# Nanobody variants against the chemotaxis protein CheE

The target was the chemotaxis protein CheE from *Brevundimonas*.

Target sequence: MTAPVKTTITSGTAVGTGEGATAVKVVSSLSKKMAEPGGLTVAAIERRSHERLLSHKHDAMQSVERAVSELEQRTARAMAEPDPELYRITSQMLDLAGFFDTGPLYDAGYSLCELLDVMQSRGRWSPDTVRVHVRALRLILKDDCQLTPHSTSLMEGLRAVLEHARKS

Starting nanobody, numbered sequentially along the chain: QVKLEESGGGLVQAGRSLRLSCAASEHLDSYFRVGWFRQAPGKERESVAVIFGRGGFTSYADSVKGRFTISRDNAKKTLYLQMNSLKPEDTAVYYCAAQRRGSRGFDSWGQGTQVTVSS

Predicted structure:
């Protein structure tokens, strides 16, 4: 979103396919509407909006958890051929993950999409590099998406894998 | 920044088809992903269809799968949305958007084109 009029906190973040992706936009819309005459106070409106945002974040992160679980399930099997569902699942996860501050989780999912794109473009398929990315997604989620020396090392490893795929 | 301009919106009867175009100032296959979004009155903007990088994988919202098709012509710097079997629920402003590589989320947006589907 290059120029949202609605005071959206999600500049550049898609309003996505997930229900949780809409929570920040709802808060922004309420802020733009100003207090209505005869209605709720501004403080009460902001409290209601904050409570809805937290509920949407929780739902969105549950959807992210399900997406990573499905990626794990699909990549645990033999992957003799590229699986186009990996793009779909990861793309939907990025829409949700970009809506909230998910730290390195977004970057790892982004790297997975880049890897899949490179392999498709070059006609090469390396399922082990995909599994490395999916494992990194799981480890980042387990660490509550915190930016740590561990997640930084994971991201450095993913960057090296992707760079190698680009040069092959 | 890429400049994006949508066209092709309008009033159309339910069950009919419409094709949206998005003219871009740069080649679209150099972006991480490009896509179509929509915002209905009183609702939040939602993703409709996305196409990725050079590989060209696509992703669709469940509500439009089987009815809408995203495509692009990189030589003409144009993104398309073919919308078939339109429903009143598809009434919205449709936006073209692009995400640069390295950016978090879509960071370039068009001004939008209105699609109105009547019974």
């Amino acid at each position: 979103m290059t120029a949202p009029v609605k005071t959206t906190i999600t500049s550049g973040t898609a309003v996505g396919t997930g229900e949780g992706a809409t929570a920040v936009k709802v808060v922004s819309s309420l802020s733009k509407k100003m207090a209505e005459p005869g209605g709720l106070t501004v403080a009460a409106i902001e409290r209601r909006s904050h409570e809805r945002l937290l509920s949407h974040k929780h739902d969105a992160m549950q959807s992210v958890e399900r997406a990573v679980s499905e990626l794990e399930q699909r990549t645990a099997r033999a992957m003799a051929e590229p699986d186009p569902e990996l793009y779909r699942i990861t793309s939907q996860m990025l829409d949700l993950a970009g809506f909230f501050d998910t730290g390195p989780l977004y970057d790892a999912g982004y790297s997975l999409c880049e890897l899949l794109d490179v392999m498709q473009s070059r006609g090469r398929w390396s399922p082990d590099t995909v599994r490395v990315h999916v494992r990194a997604l799981r480890l980042i989620l387990k660490d509550d998406c915190q930016l740590t020396p561990h997640s930084t090392s994971l991201m450095e490893g993913l960057r090296a894998v992707l760079e190698h795929a680009r040069k092959s | 920044q890429v400049k994006l301009e949508e066209s092709g919106g309008g009033l159309v009867q339910a069950g009919r088809s419409l094709r949206l175009s998005c003219a871009a100032s740069e080649h679209l296959d150099s972006y991480f992903r490009v896509g179509w979004f929509r915002q209905a009155p009183g609702k939040e903007r939602e993703s409709v269809a996305v196409i990725f990088g050079r590989g060209g994988f696509t992703s669709y919202a469940d509500s439009v799968k089987g009815r809408f098709t995203i495509s692009r012509d990189n030589a003409k710097k144009t993104l398309y949305l073919q919308m078939n079997s339109l429903k009143p629920e598809d009434t919205a402003v449709y936006y073209c958007a692009a995400q640069r590589r390295g950016s978090r989320g879509f960071d370039s947006w068009g001004q939008g084109t209105q699609v109105t589907v009547s019974s």

All structures and binding effects described here were computed, and none was observed experimentally.

## 1. Positions 56 and 105

Changing G to Y at position 56 and G to S at position 105 gave a much poorer predicted binder. In CDR2, G56 had only grazed target D117, whereas the tyrosine lay against target Q120 and S121. In CDR3, the backbone hydrogen bond from position 105 to target Y106 disappeared. The nanobody also shifted, separating its F52 from target C113 and breaking its G55 backbone bond to target D117. These losses probably outweighed the new packing.

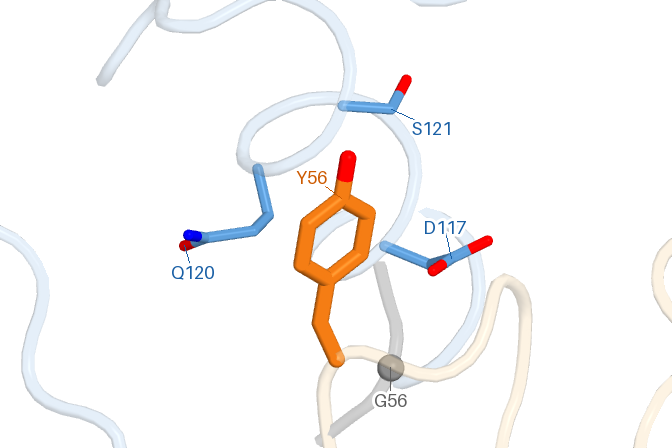
G to Y at position 56, with the old residue in gray, the new in orange, and target D117, Q120 and S121 in blue. In every panel, a dashed line is a polar contact in that particular model; the text counts only contacts that most of the models share.

## 2. Positions 57 and 107

With F to H at position 57 and D to V at position 107, predicted binding was essentially unchanged, and the starting design remained the parent. Histidine preserved the ring's contacts with target Y87 and Q120. The nanobody moved, and both its H57 and its G55 backbone gained hydrogen bonds to Q120, perhaps only repaying the cost of removing polar groups from water. Neither residue at binder position 107 engaged the target consistently.

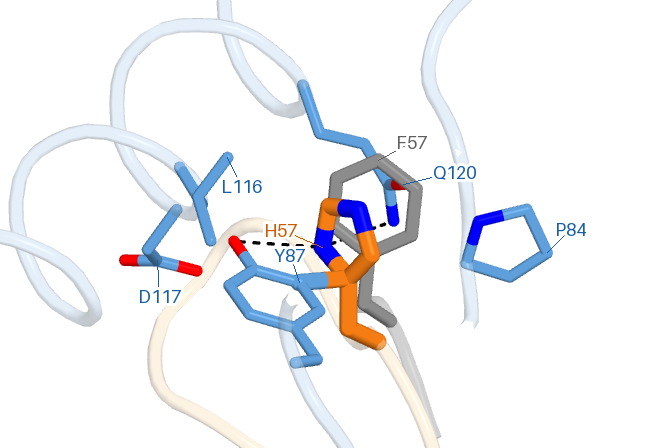
F to H at position 57, near target Y87, L116 and Q120.

## 3. Positions 59 and 104

S to P at position 59 and R to A at position 104 were together predicted to destabilize the complex severely. Binder R104 had rested on target Y106, hydrogen-bonded to the target G103 backbone and formed a salt bridge with target D107. Binder S59 had only brushed target R88, S91 and Q92. The variant could not be placed reliably. Alanine lacks arginine's reach and charge, and proline restricts the backbone, so either could have been responsible.

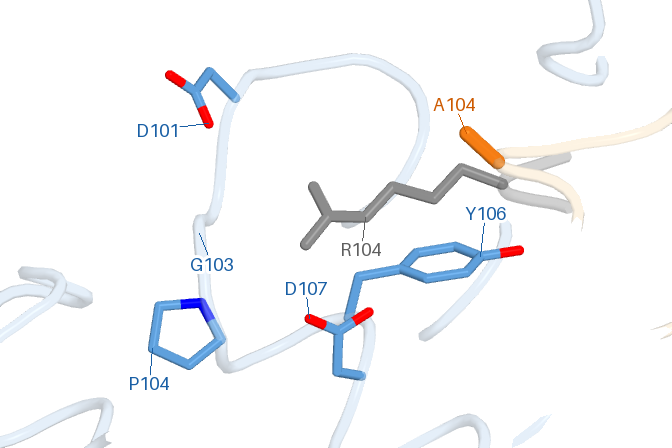
R to A at position 104, overlaid on the parent's pose beside target G103, Y106 and D107.

## 4. Positions 57 and 104

Changing F to L at position 57 and R to I at position 104 improved predicted binding, and this variant became the parent. In an adjusted pose, leucine retained the contacts with target Y87 and Q120 and also reached L116. Isoleucine gave up arginine's salt bridge and hydrogen bond, but stayed against target Y106 and added target G98. Branched nonpolar side chains may have fitted these helical surfaces well, although their separate contributions were unresolved.

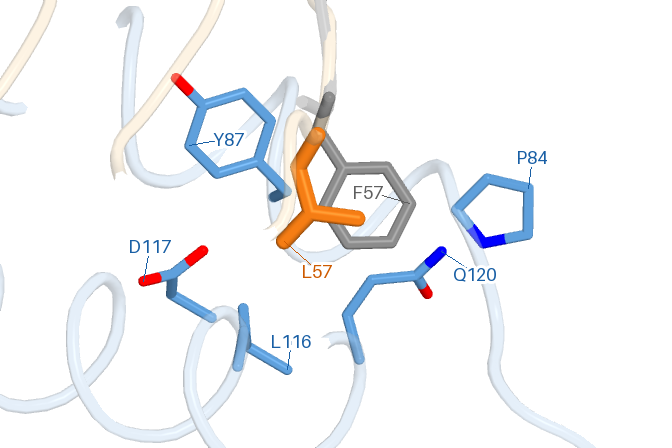
F to L at position 57, among target Y87, L116 and Q120.

## 5. Position 53

G to D at position 53 sharply reduced predicted binding. The glycine had made only glancing contact with target D117, and the variant had no dependable binding orientation. A carboxylate near target D117 and E114 could have been repelled, but adding any side chain might also have disturbed this part of CDR2.

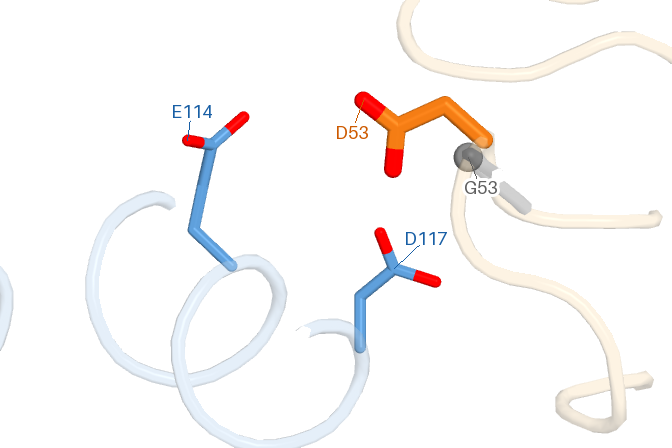
G to D at position 53, superimposed on the parent's pose near target E114 and D117.

## 6. Positions 32 and 101

The variant carrying F to V at position 32 and R to S at position 101 was a far poorer predicted binder. In CDR1, F32 had nestled against target L94, Y110, C113 and E114, while R101 in CDR3 had formed a salt bridge with that same glutamate. No convincing complex emerged. Valine presumably could not cover the ring's footprint, and serine could not replace the charge, but the pair did not reveal which mattered more.

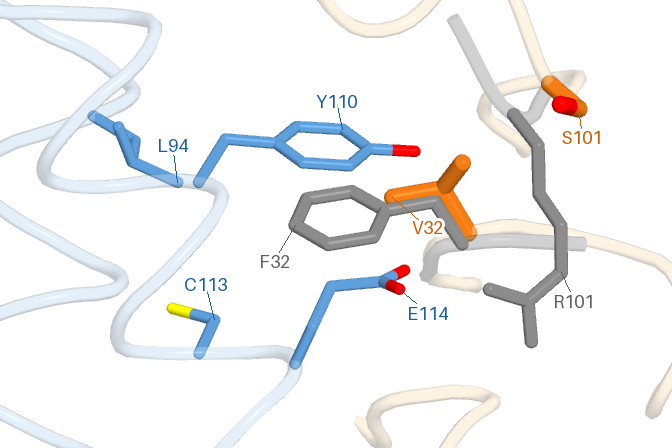
F to V at position 32 and R to S at position 101, on the parent's pose with target L94, Y110, C113 and E114.

## 7. Position 53

G to N at position 53 was predicted to destabilize the complex. The glycine's faint contact with target D117 vanished, and asparagine found no lasting partner. The nanobody moved and lost the hydrogen bond between its R54 backbone and D117. Since asparagine is neutral, repulsion alone could not explain both changes at this position, and a need for glycine's small size or backbone freedom seemed more likely.

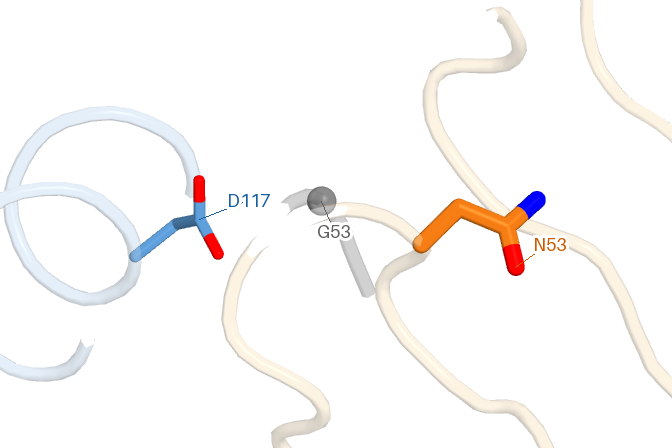
G to N at position 53, beside target D117.

## 8. Positions 52 and 57

Pairing F to L at position 52 with L to N at position 57 greatly reduced predicted binding. In the parent, F52 had lain against target Y87, C113, E114 and D117, and L57 against target Y87, L116 and Q120. The variant's placement was too uncertain to assign contacts. Both residues flanking target Y87 had changed at once, and a polar amide may have been ill suited to the surface around L116.

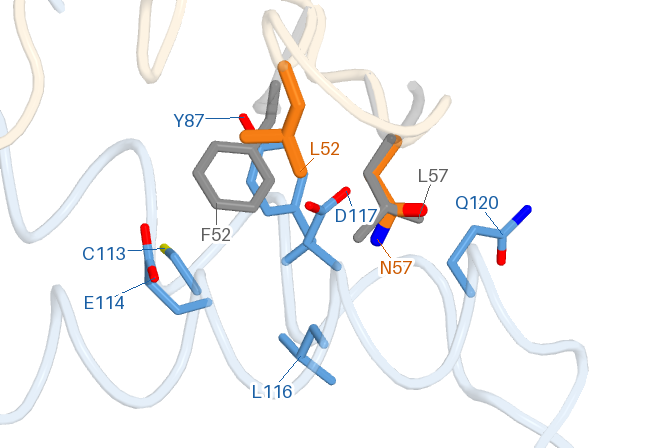
F to L at position 52 and L to N at position 57, on the parent's pose with target Y87, C113, L116 and Q120.

## 9. Positions 32 and 102

F to M at position 32, combined with G to L at position 102, produced a much poorer predicted binder. It had no reliable pose to compare with the parent's, in which F32 covered target L94, Y110, C113 and E114 and the G102 backbone hydrogen-bonded to Y110. Flexible methionine may have been a poor substitute for a flat ring, or leucine may have crowded CDR3 where it approached the helix.

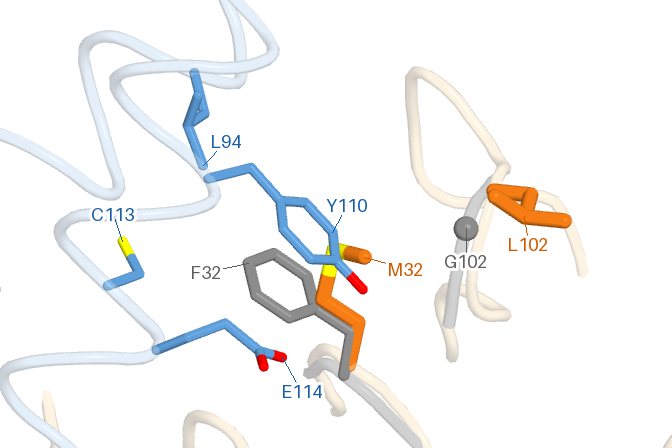
F to M at position 32 and G to L at position 102, overlaid on the parent's pose with target L94, Y110, C113 and E114.

## 10. Position 106

F to Y at position 106 was predicted to stabilize the complex, and the change was carried forward. This CDR3 residue of the binder only skimmed target D95, both before and after. The nanobody's pose shifted, and a hydroxyl might have suited the polar surroundings, but the contacts did not explain the gain.

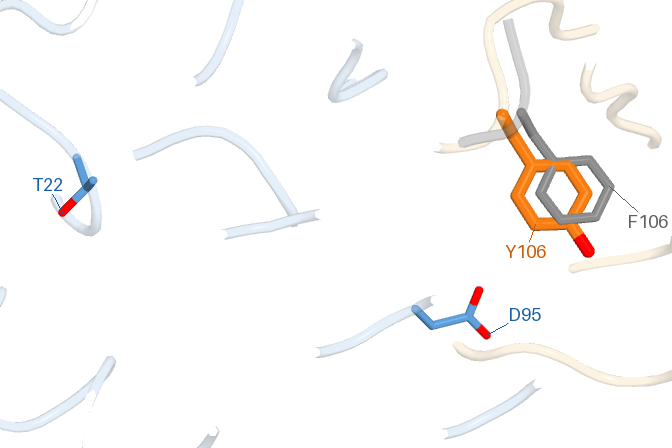
F to Y at binder position 106, with target T22 and D95.

## 11. Positions 29 and 52

Changing D to E at position 29 and F to V at position 52 yielded a better predicted binder, which became the parent. Neither acid at position 29 made a persistent contact. Valine stayed against target Y87 and D117 while giving up C113 and E114. As the nanobody resettled, new hydrogen bonds joined its G56 backbone to target Q120 and its S59 to target Q92. The smaller side chain may have let CDR2 seat more favorably, although an indirect contribution from E29 could not be excluded.

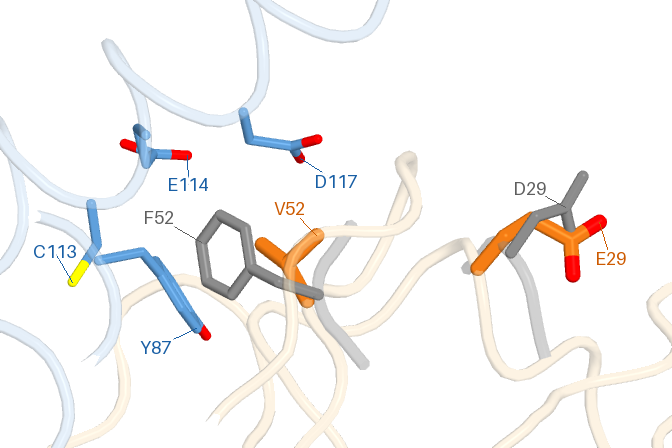
F to V at position 52 and D to E at position 29, with target Y87, C113, E114 and D117.

## 12. Position 32

With F to G at position 32, predicted binding was drastically reduced. The change removed the ring that had spanned target L94, Y110, C113 and E114, and no well-defined complex remained. Because it came alone, it showed that the modelled interface depended on F32, and suggested that losing the ring had also contributed in variants 6 and 9.

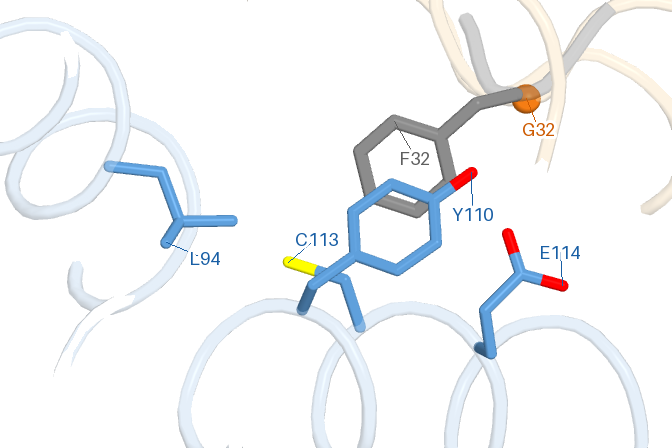
F to G at position 32, facing target L94, Y110, C113 and E114.

## 13. Positions 51 and 59

I to S at position 51 and S to T at position 59 made a poorer predicted binder. Position 51 lost its marginal contact with target Y87. Threonine still lay against target Y87 and R88, as S59 had, but lacked the hydrogen bond to target Q92. The pose changed, and the bond from the binder's G56 backbone to target Q120 also broke. Either the added methyl group or the loss of isoleucine's support could have displaced CDR2.

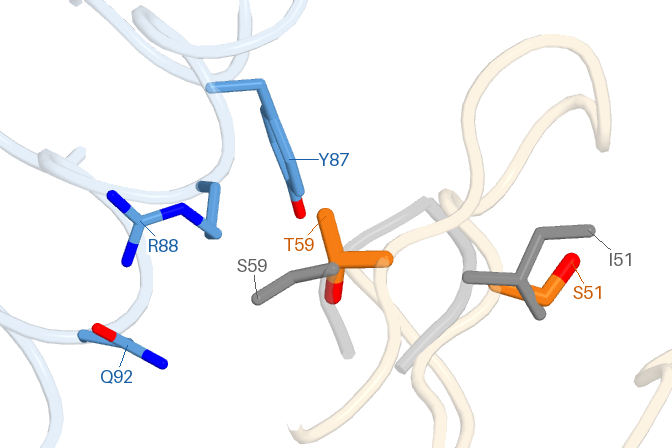
I to S at position 51 and S to T at position 59, near target Y87, R88 and Q92.

## 14. Positions 33 and 106

R to K at position 33, together with Y to F at position 106, was predicted to destabilize the complex strongly. Binder R33 had hydrogen-bonded to the backbone and side chain of target S91 and formed a salt bridge with target D95, which binder Y106 only grazed. The variant could not be positioned with confidence. Reverting position 106 presumably cost something, but earlier parents had docked with phenylalanine there. That cast suspicion on lysine, which keeps arginine's charge without its planar array of hydrogen-bond donors.

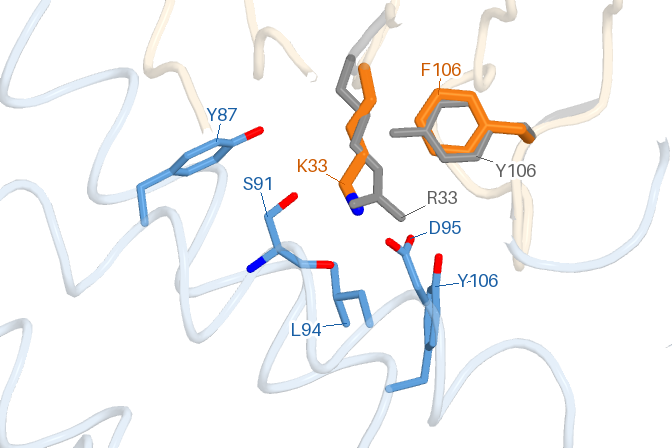
R to K at position 33 and Y to F at position 106, on the parent's pose with target S91, L94 and D95.

## 15. Position 55

G to R at position 55 led to a far poorer predicted binder. The glycine backbone had hydrogen-bonded to target D117. Although arginine offered a complementary charge, the variant found no credible binding mode. The loop probably needed a compact, flexible residue to present its backbone to that aspartate.

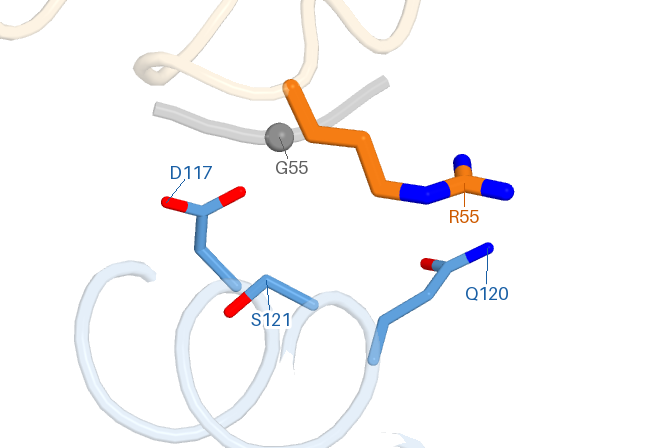
G to R at position 55, near target D117, Q120 and S121.

## 16. Positions 54 and 57

After R to N at position 54 and L to R at position 57, predicted binding was severely reduced. The binder's R54 backbone had bonded to target D117, while L57 had fitted against target Y87, L116 and Q120 and made a backbone hydrogen bond to Q120. The new pose was indeterminate. Burying a charge at position 57 could have been costly, as could removing one near the acidic D117.

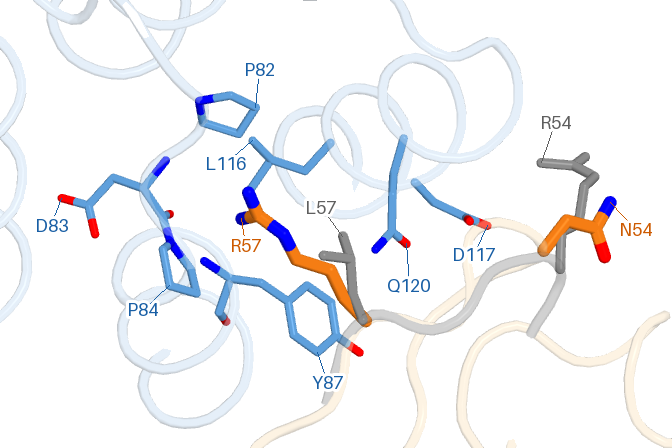
R to N at position 54 and L to R at position 57, superimposed on the parent's pose with target Y87, L116, D117 and Q120.

## 17. Positions 103 and 104

S to A at position 103 and I to R at position 104 left predicted binding about the same, so the parent was retained. Alanine, like serine, only brushed target Y106 and Y110. Arginine stayed on target Y106 and traded isoleucine's contact with target G98 for the original bonds to the target G103 backbone and D107. The two arrangements appeared comparable, hinting that L57 had mattered more in variant 4, though neither comparison isolated it.

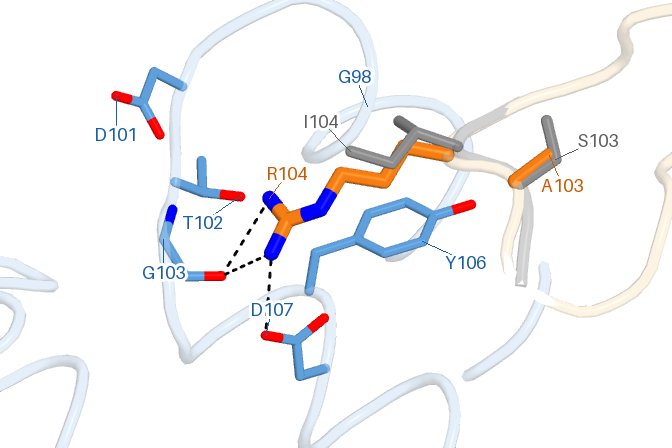
S to A at position 103 and I to R at position 104, with target G98, G103, Y106 and D107.

## 18. Position 53

G to S at position 53 was predicted to destabilize the complex greatly. Where glycine had skimmed target D117, serine made no stable contact, and the nanobody shifted and lost its G56 backbone bond to target Q120. Acidic, amide and small hydroxyl side chains had all fared worse here, consistent with a loop conformation that favored glycine.

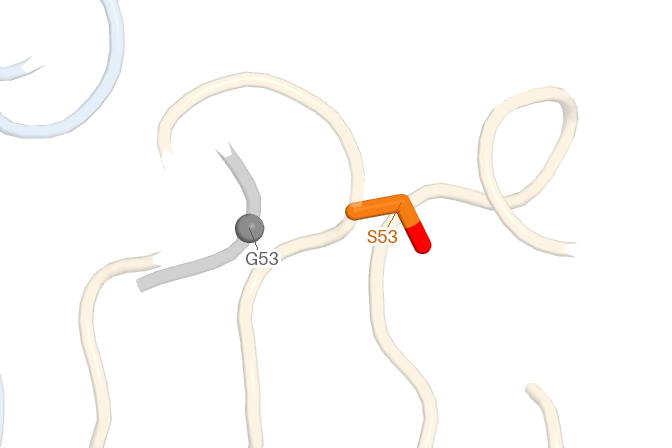
G to S at position 53 of the nanobody.

## The best design and what the predictions favored

Variant 11 was the best design overall and a far better predicted binder than the start, with a confidently modelled interface. It carried D to E at position 29, F to V at 52, F to L at 57, R to I at 104 and F to Y at 106.

Final sequence: QVKLEESGGGLVQAGRSLRLSCAASEHLESYFRVGWFRQAPGKERESVAVIVGRGGLTSYADSVKGRFTISRDNAKKTLYLQMNSLKPEDTAVYYCAAQRRGSIGYDSWGQGTQVTVSS

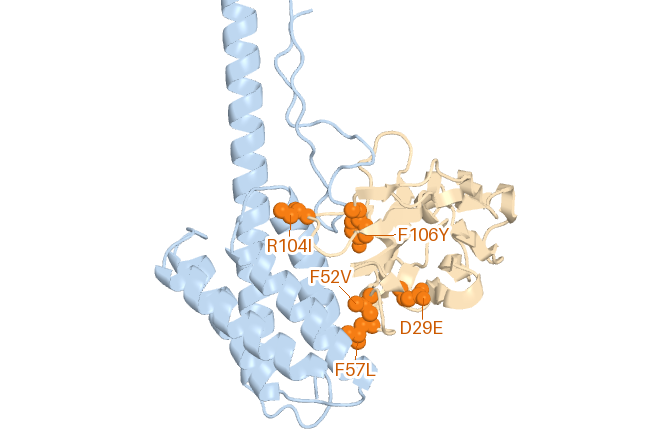
The whole final complex, with the target in pale blue, the nanobody in pale orange and side chains that differ from the start as orange spheres.

In CDR1, the predictions favored phenylalanine at position 32 against target L94, Y110, C113 and E114, and probably arginine specifically at 33 for target S91 and D95.

In CDR2, they favored glycines at 53 and 55, and perhaps 56, in a loop that offered its backbone to target D117 and Q120. Modest aliphatic side chains, V52 and L57, suited the surface around target Y87, with S59 reaching target Q92, although that evidence came from paired changes.

In CDR3, the favored design paired R101 with target E114 and used Q99 and the G102 and G105 backbones to hydrogen-bond to target Y106 and Y110. Position 104 accepted either isoleucine or arginine against target Y106, and tyrosine was preferred to phenylalanine at the binder's own position 106.

The predictions argued most clearly against removing the F32 ring or adding side chains at 53 and 55, even a charge complementary to the target. More tentatively, they disfavored replacing the other interface glycines, shortening residues 101 or 104, or putting asparagine or arginine at 57.